Student: The target is a DUF1653 domain-containing protein from Cetobacterium: MNKNLWKNNKNSKLYEVLNYNILNCTNEQDGQIMYLYRVFSEEVLDSEGNEKLFVRSEDEFKTKFTKYSL

The starting antibody Fv is: VH: QVQLQQSGAELVKPGASVKLSCKASGYTFTDYFMHWVKQRPGQGLEWIGEIAPKEGVTNYNQIFEGKATLTVDKSSTTAYLQLSSLTSEDSAVYYCARIDNPILTIAYWGQGTSVTVSS VL: DIVMTQSPSSLTVTAGEKVTMTCKSSQSLLISRLKENFLTWYQQIPGQPPKLLIYWASKRYSGVPDRFTGSGSGTDFTLTISSVQAEDLAVYYCQNTRYPPYTFGVGTKLELK

Here is the predicted structure of the unmutated complex.
Amino acid sequence: MNKNLWKNNKNSKLYEVLNYNILNCTNEQDGQIMYLYRVFSEEVLDSEGNEKLFVRSEDEFKTKFTKYSL
Amino acid sequence: QVQLQQSGAELVKPGASVKLSCKASGYTFTDYFMHWVKQRPGQGLEWIGEIAPKEGVTNYNQIFEGKATLTVDKSSTTAYLQLSSLTSEDSAVYYCARIDNPILTIAYWGQGTSVTVSS
Amino acid sequence: DIVMTQSPSSLTVTAGEKVTMTCKSSQSLLISRLKENFLTWYQQIPGQPPKLLIYWASKRYSGVPDRFTGSGSGTDFTLTISSVQAEDLAVYYCQNTRYPPYTFGVGTKLELK
């Protein structure tokens, strides 16, 4: 069972958090915890054929996603 | 123990609206999507939609857009299904249902609420 | 939308016989990273809510007897009851549980002679 699975509240797709501890180093957000994640339920690629990755603040992520891991 | 307690049967007139409730207990309400399912007499199951109680965001089966509205009240751990502009086609049993998180599948069903639309 | 097609619409069998019913989805229900098919089977006894039987195409839910077996992959799925008993009289529904809309098949009604 994947421990890092979340369901997006809006689109109902499964996402996997790859890293819970990314630090935002942009000036006014310096030190903000960001989650690195990808679509888990299907393969989503960018224009170069690489898996598409997303970043969102911890607080916003926990609001917009429902945890499904163990 | 997970419980979904639905409101009582409704007898309503065409053109009216009705709001059905599903009181949840035995778990953390905001950790699980709530689903609603329609079943007309002697017929199969139709998925109406789901709501994420944490955010209140909904996903509807498109055939129920404009007919059904899903809401929640987190303080009372209650989910609601509102049906508008009722017709005889809306006469059915309506179930609320919750997933089992490890399996990502509906495992808990309310007892159903019967709605009868009659002139 | 994913269309779920169940067959046959009804079955009449003798108690103790093996029963097989099918469910086809218009799109694959496989989630490759999990290696699981998000196809669910429910049993509904008249007058009762549906009851979860099989999840992820082949996994029996807690309390479901061993005579119930789910199989299949991708778009083609089967529910088998190895030795039908009187309490198995019900309608059996399959459901797409991969993506919304989470559509159901129309059901297969099981009757005993």

How does it sit?

Tutor: Structures and outcomes here all come from computation, not from laboratory measurement. Numbering runs sequentially along each chain, and residues without a heavy or light label are the target's.

Heavy Phe33 rests against Lys7, Asn9 and Thr66. In CDR-H2, heavy Glu50 and Glu55 form salt bridges with Lys7 and Lys64, while CDR-H3 lies against Tyr68. The light chain's CDR-L1 covers the loop carrying Phe40 and Ser41.

Student: What's the predicted binding outcome of heavy phenylalanine 33 to valine?

Tutor: A reduction. The ring touches three target residues in the parent, and with valine no reliable pose emerges. A short, branched side chain probably cannot span that surface.

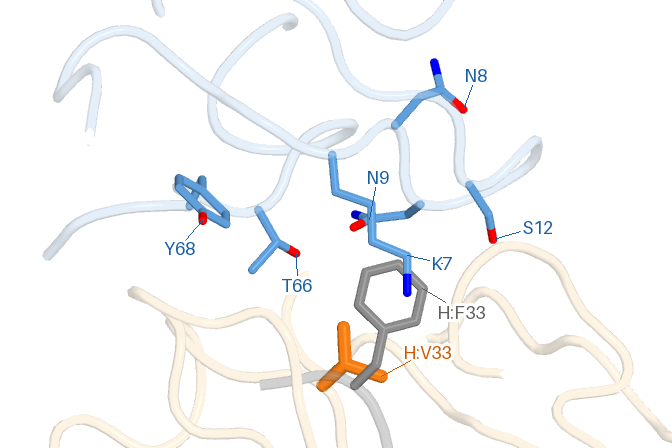
Heavy phenylalanine 33 to valine near Lys7, Asn9 and Thr66, with the old side chain gray, the new one orange and target residues blue. Only one of the repeated predictions is pictured each time, with dashes for its possible hydrogen bonds; only those that persist from model to model count as bonds in the text.

Student: Does light isoleucine 31 to methionine improve predicted recognition of the target?

Tutor: Yes, it improves. Isoleucine meets only Ser41, whereas the longer, flexible methionine also reaches Leu14. That added hydrophobic contact plausibly helps, although light Pro100 eases away from Ser12. This becomes the parent.

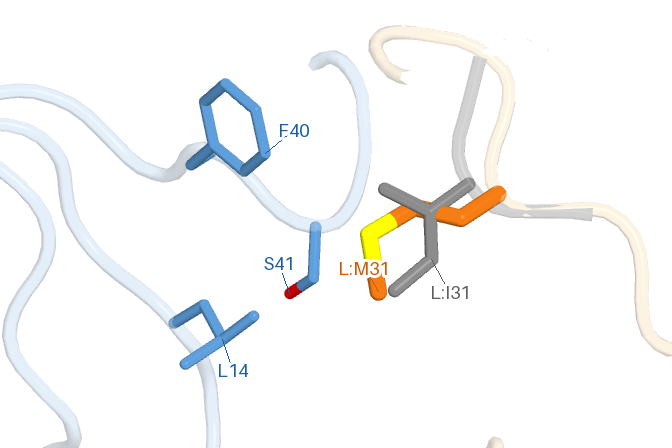
Light isoleucine 31 to methionine beside Leu14, Phe40 and Ser41.

Student: Up, down, or flat: predicted binding after heavy asparagine 101 to leucine?

Tutor: Up. Asparagine's hydrogen bond to the Lys67 backbone goes, but leucine lies along Tyr68, Ser69 and Leu70, and heavy Ile99 now meets Tyr68 too. Nonpolar packing seems worth more here than that bond. The leucine carries forward.

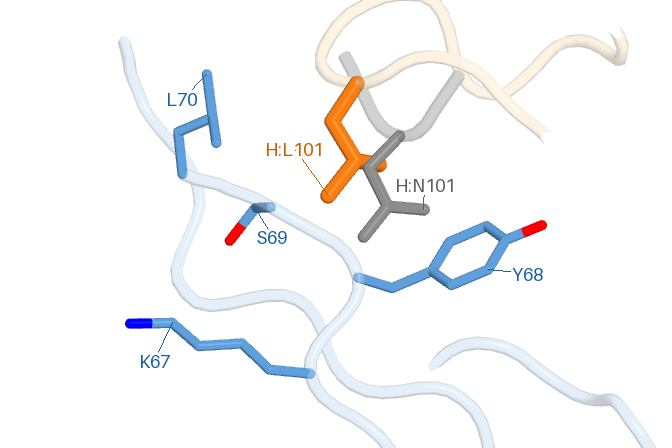
Heavy asparagine 101 to leucine beside Lys67, Tyr68, Ser69 and Leu70.

Student: Does combining heavy lysine 54 to aspartate, heavy glutamate 55 to tyrosine and light methionine 31 to phenylalanine reduce predicted binding?

Tutor: Yes, sharply. Heavy 54 loses its hydrogen bonds to the Lys62 and Phe65 backbone, and heavy 55 its links to Asn9 and Lys64. Light Phe31 keeps the parent's Phe40 and Ser41 contacts but misses Leu14, and the pose shifts. Losing CDR-H2's polar contacts is a likely cause, though no replacement is isolated.

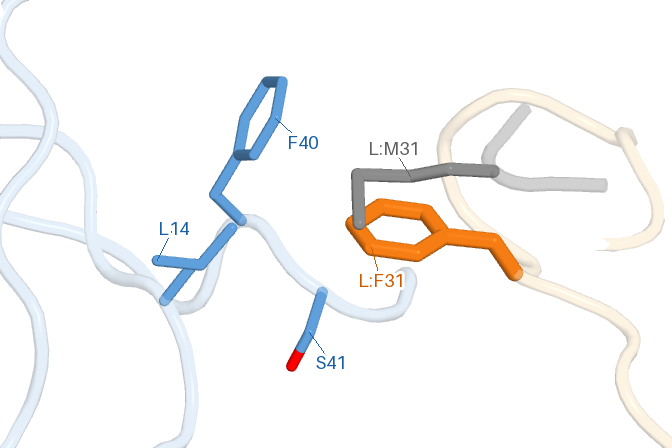
Light methionine 31 to phenylalanine near Leu14, Phe40 and Ser41.

Student: What outcome is predicted for heavy glutamate 55 to alanine, heavy proline 102 to glutamate and light methionine 31 to glutamate together?

Tutor: Weaker binding. Alanine can make neither the Lys64 salt bridge nor the Asn9 hydrogen bond, and heavy Lys54 loses its backbone bonds too. Light Glu31 keeps only Phe40. Heavy Glu102 sits closer to Leu70 than proline does, but the combination falls short and the parent stays.

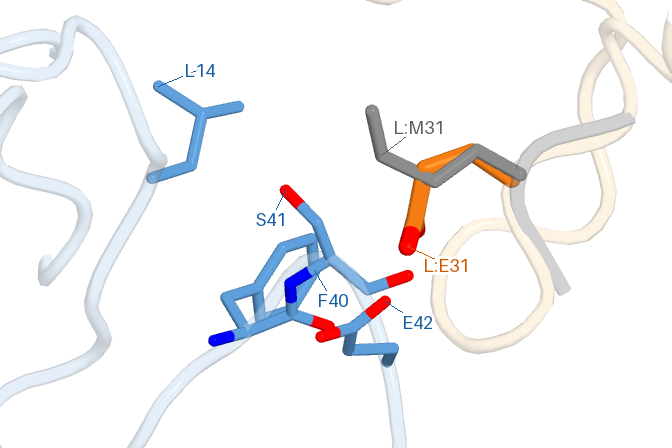
Light methionine 31 to glutamate near Leu14, Phe40, Ser41 and Glu42.

Student: Do heavy aspartate 31 to threonine, alanine 52 to asparagine and leucine 104 to glutamate together improve modelled recognition?

Tutor: No, it worsens greatly, and the complex has no dependable pose. In the parent, heavy Asp31 grazes Thr66 and Lys67, heavy Ala52 fits against Asn9, and heavy Leu104 against Tyr68. Crowding Asn9 or putting charge beside Tyr68 could each hurt, but their effects cannot be separated.

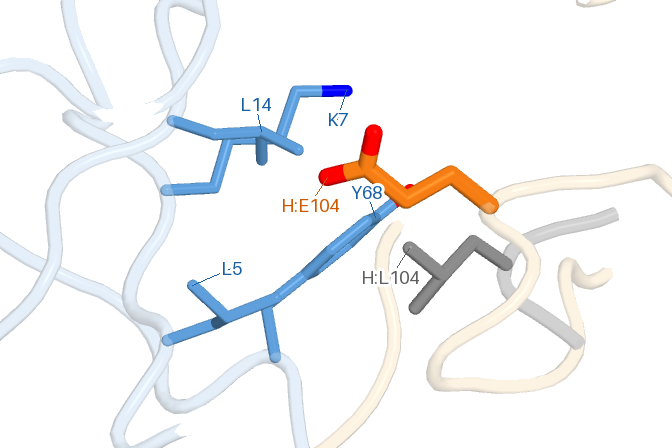
Heavy leucine 104 to glutamate, overlaid on the parent's pose near Leu5, Lys7, Leu14 and Tyr68.

Student: With heavy leucine 101 to threonine, is binding predicted up, down, or flat?

Tutor: Down. Threonine keeps Tyr68 but gives up Ser69 and Leu70. Like the original asparagine, it is more polar than leucine and probably covers this stretch less well.

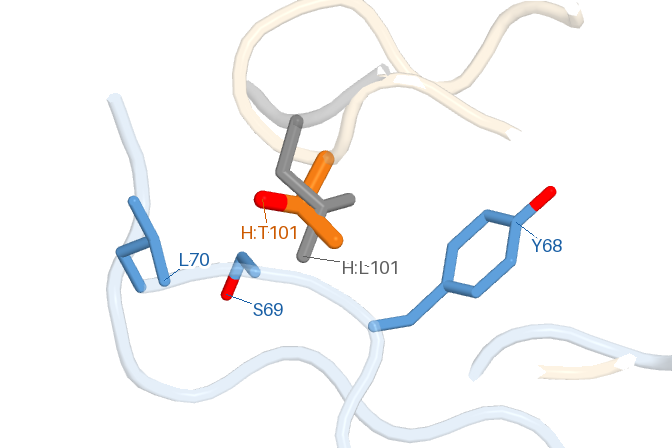
Heavy leucine 101 to threonine beside Tyr68, Ser69 and Leu70.

Student: Do heavy lysine 54 to valine, leucine 101 to glutamine and proline 102 to tryptophan together reduce predicted binding?

Tutor: No, it roughly holds. Valine drops lysine's backbone hydrogen bonds and glutamine retains only Leu70. Meanwhile tryptophan settles against Leu70, heavy Leu104 reaches Met1, and light Tyr102 bonds to Lys7. Gains may offset losses, so heavy Lys54 looks dispensable in this combination. The parent is unchanged.

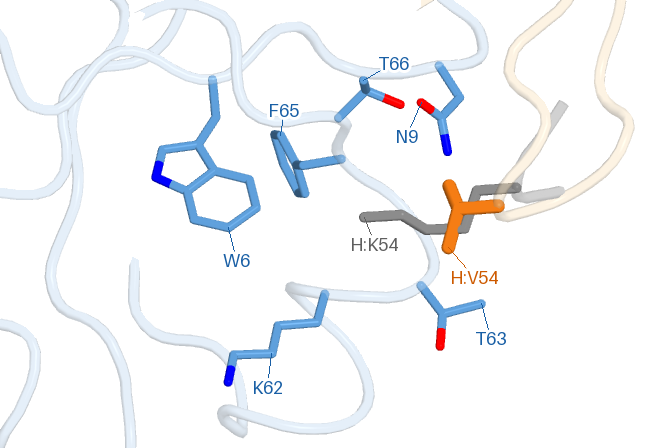
Heavy lysine 54 to valine near Asn9, Lys62, Thr63, Phe65 and Thr66.

Student: What's the predicted outcome of heavy tyrosine 32 to histidine, heavy isoleucine 99 to valine and light proline 100 to glutamate?

Tutor: An improvement. Where proline only brushes Ser12, light Glu100 hydrogen-bonds to it and forms a salt bridge with Lys7. Heavy 32 still skims Thr66, and heavy 99 draws back from Tyr68. Contacts with Met1 and Leu70 grow, while light Met31 leaves Leu14. A second carboxylate at Lys7 is an appealing explanation, but an unproven one. All three replacements enter the parent.

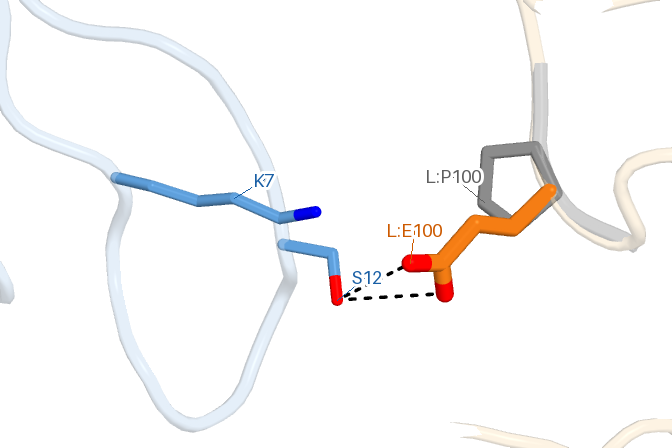
Light proline 100 to glutamate beside Lys7 and Ser12.

Student: Does heavy histidine 32 to glutamate improve predicted recognition?

Tutor: No, it falls steeply, leaving no trustworthy pose. Histidine hardly meets Thr66, so lost contacts don't explain this. Perhaps a ring, whether tyrosine or histidine, supports the loop in a way glutamate cannot.

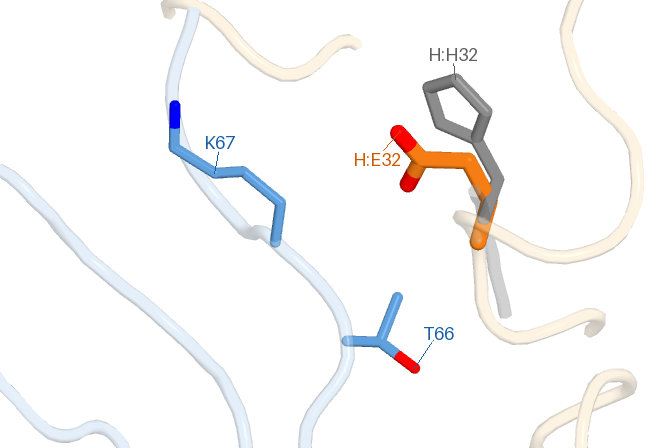
Heavy histidine 32 to glutamate, overlaid on the parent's pose near Thr66 and Lys67.

Student: Up, down, or flat for predicted binding after heavy glutamate 55 to aspartate?

Tutor: Down. Aspartate keeps the charge and the Asn9 hydrogen bond but loses Lys64. Being one carbon shorter, it apparently cannot reach the salt bridge.

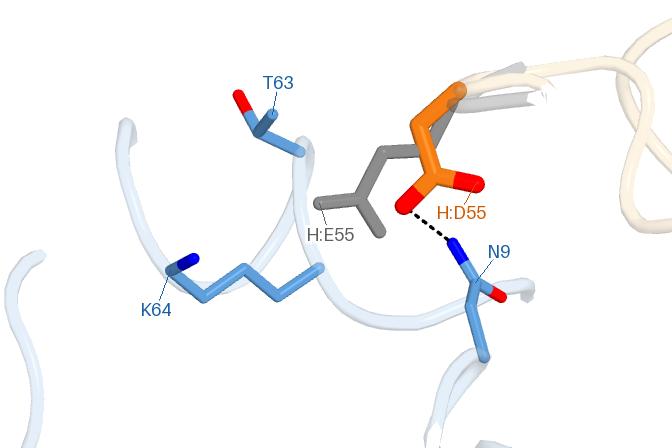
Heavy glutamate 55 to aspartate near Asn9, Thr63 and Lys64.

Student: Does heavy glutamate 55 to serine reduce predicted binding?

Tutor: Yes, it does. Serine loses both Asn9 and Lys64 and merely grazes Thr66. Heavy Phe33 and Ala52 also leave Asn9, despite added packing around Tyr68 to Leu70. Together with aspartate, this suggests the position needs both length and charge.

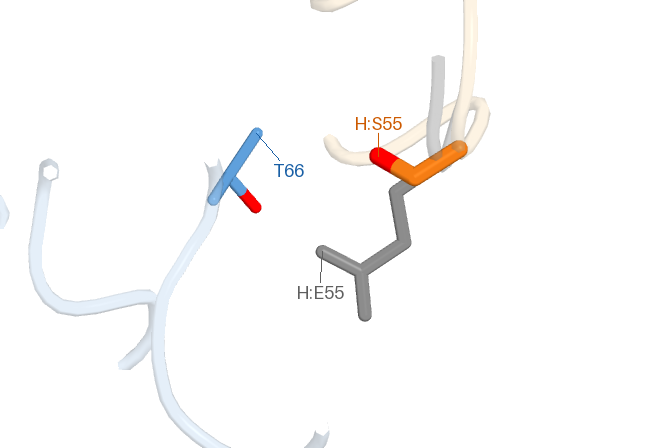
Heavy glutamate 55 to serine near Thr66, with the parent overlaid on the new pose.

Student: What's the predicted outcome of heavy aspartate 31 to tyrosine?

Tutor: A large reduction in binding. Both side chains make only glancing contact with Thr66 and Lys67, so the contacts offer no explanation. Aspartate's charge might suit this lysine-rich surface, but that is conjecture.

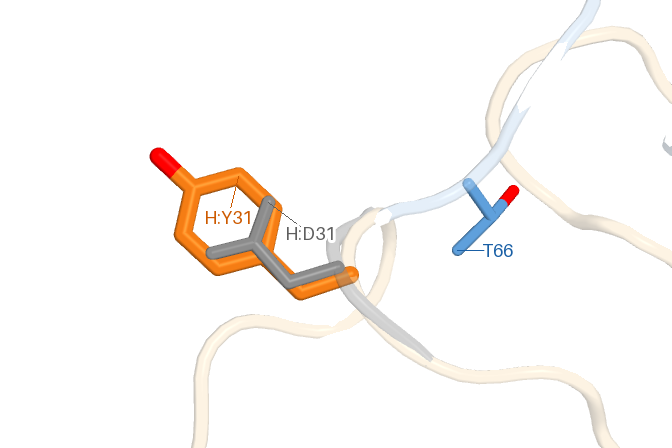
Heavy aspartate 31 to tyrosine near Thr66.

Student: Does light leucine 34 to arginine improve modelled recognition?

Tutor: No, it is much worse. Arginine still touches Met1 and Phe40, but heavy Leu104 leaves Met1 and light Glu100 loses its Lys7 salt bridge. A charge between two hydrophobic residues probably unsettles the wider fit.

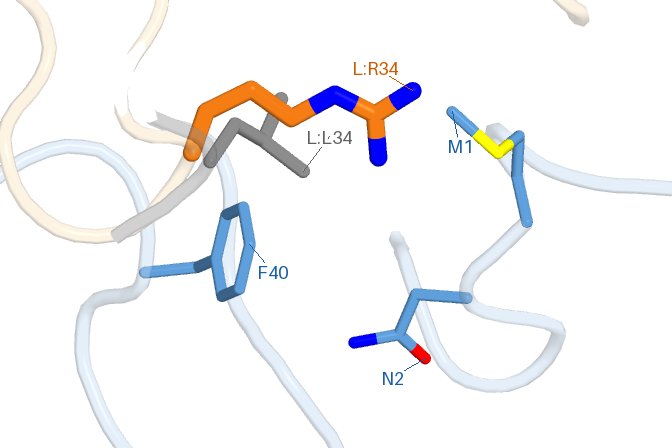
Light leucine 34 to arginine beside Met1, Asn2 and Phe40.

Student: Is predicted binding up, down, or flat after light arginine 33 to serine?

Tutor: Flat. Serine gives up the Glu51 salt bridge and the Val39 backbone bond, but still lies against Phe40 and bonds to its backbone. It also removes a positive charge from beside Arg38, and light Met31 regains Leu14, which may balance the losses. The parent keeps arginine.

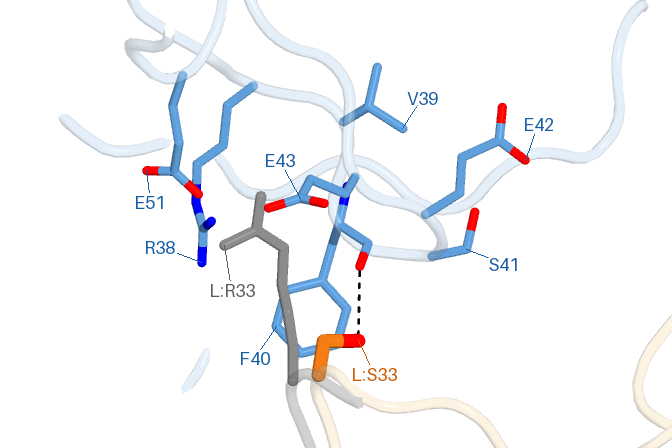
Light arginine 33 to serine near Arg38, Val39, Phe40 and Glu51.

Student: Do heavy glutamate 55 to aspartate, heavy valine 99 to proline and light methionine 31 to phenylalanine together reduce predicted binding?

Tutor: Yes, severely. Aspartate again misses Lys64, proline loses valine's faint touch on Tyr68, and phenylalanine adds Leu14 while light Arg33 slips from Arg38 and Val39. Aspartate alone costs less, so the others probably contribute, perhaps through proline constraining CDR-H3.

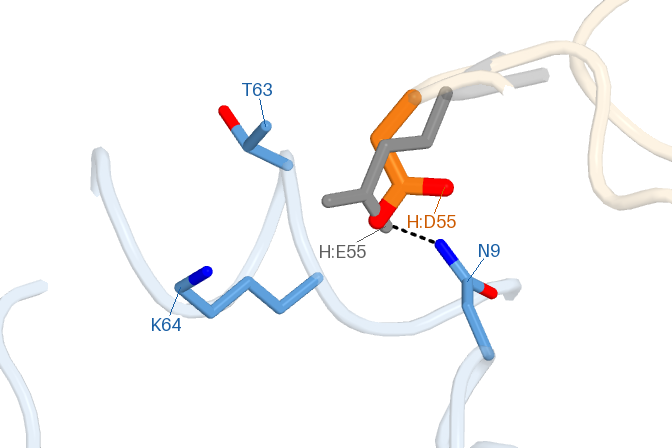
Heavy glutamate 55 to aspartate near Asn9, Thr63 and Lys64.

Student: What's the predicted binding outcome of light methionine 31 to valine?

Tutor: A reduction. Methionine rests on Phe40 and Ser41, which valine scarcely reaches. Like the original isoleucine, it branches near the backbone and seems too short for this spot.

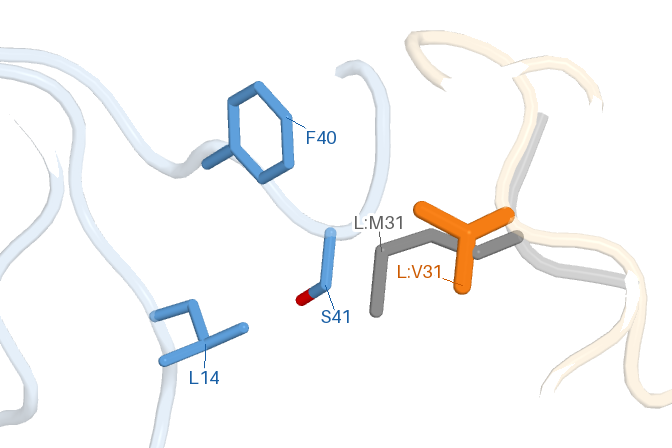
Light methionine 31 to valine near Leu14, Phe40 and Ser41.

Student: Which design comes out best overall?

Tutor: The one carrying heavy His32, Val99 and Leu101 with light Met31 and Glu100. It is predicted to bind far better than the start, with moderate confidence in the interface. Its sequence is: VH: QVQLQQSGAELVKPGASVKLSCKASGYTFTDHFMHWVKQRPGQGLEWIGEIAPKEGVTNYNQIFEGKATLTVDKSSTTAYLQLSSLTSEDSAVYYCARVDLPILTIAYWGQGTSVTVSS VL: DIVMTQSPSSLTVTAGEKVTMTCKSSQSLLMSRLKENFLTWYQQIPGQPPKLLIYWASKRYSGVPDRFTGSGSGTDFTLTISSVQAEDLAVYYCQNTRYEPYTFGVGTKLELK

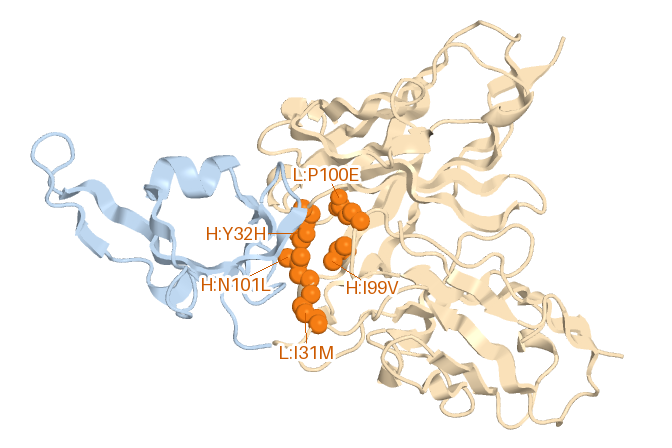
The final complex, with the target pale blue, the binder pale orange and side chains that differ from the start as orange spheres.

Student: So what does this target want from a binder?

Tutor: The predictions favor acidic side chains that can reach its lysines: heavy Glu55 for Lys64, and heavy Glu50 with light Glu100 for Lys7, though those two are never varied alone. They favor an aromatic ring at heavy 33, over Lys7, Asn9 and Thr66. The hydrophobic patches suit nonpolar partners: leucine at heavy 101 against Tyr68, methionine at light 31 along Phe40 and Ser41, and leucine at light 34 between Met1 and Phe40. Light 33 is more forgiving, accepting arginine or serine.

They disfavor shorter side chains at heavy 33, heavy 55 and light 31, threonine or asparagine at heavy 101, and arginine at light 34. Tyrosine at heavy 31 and glutamate at heavy 32 are also modelled as very costly, even though those positions hardly touch the target.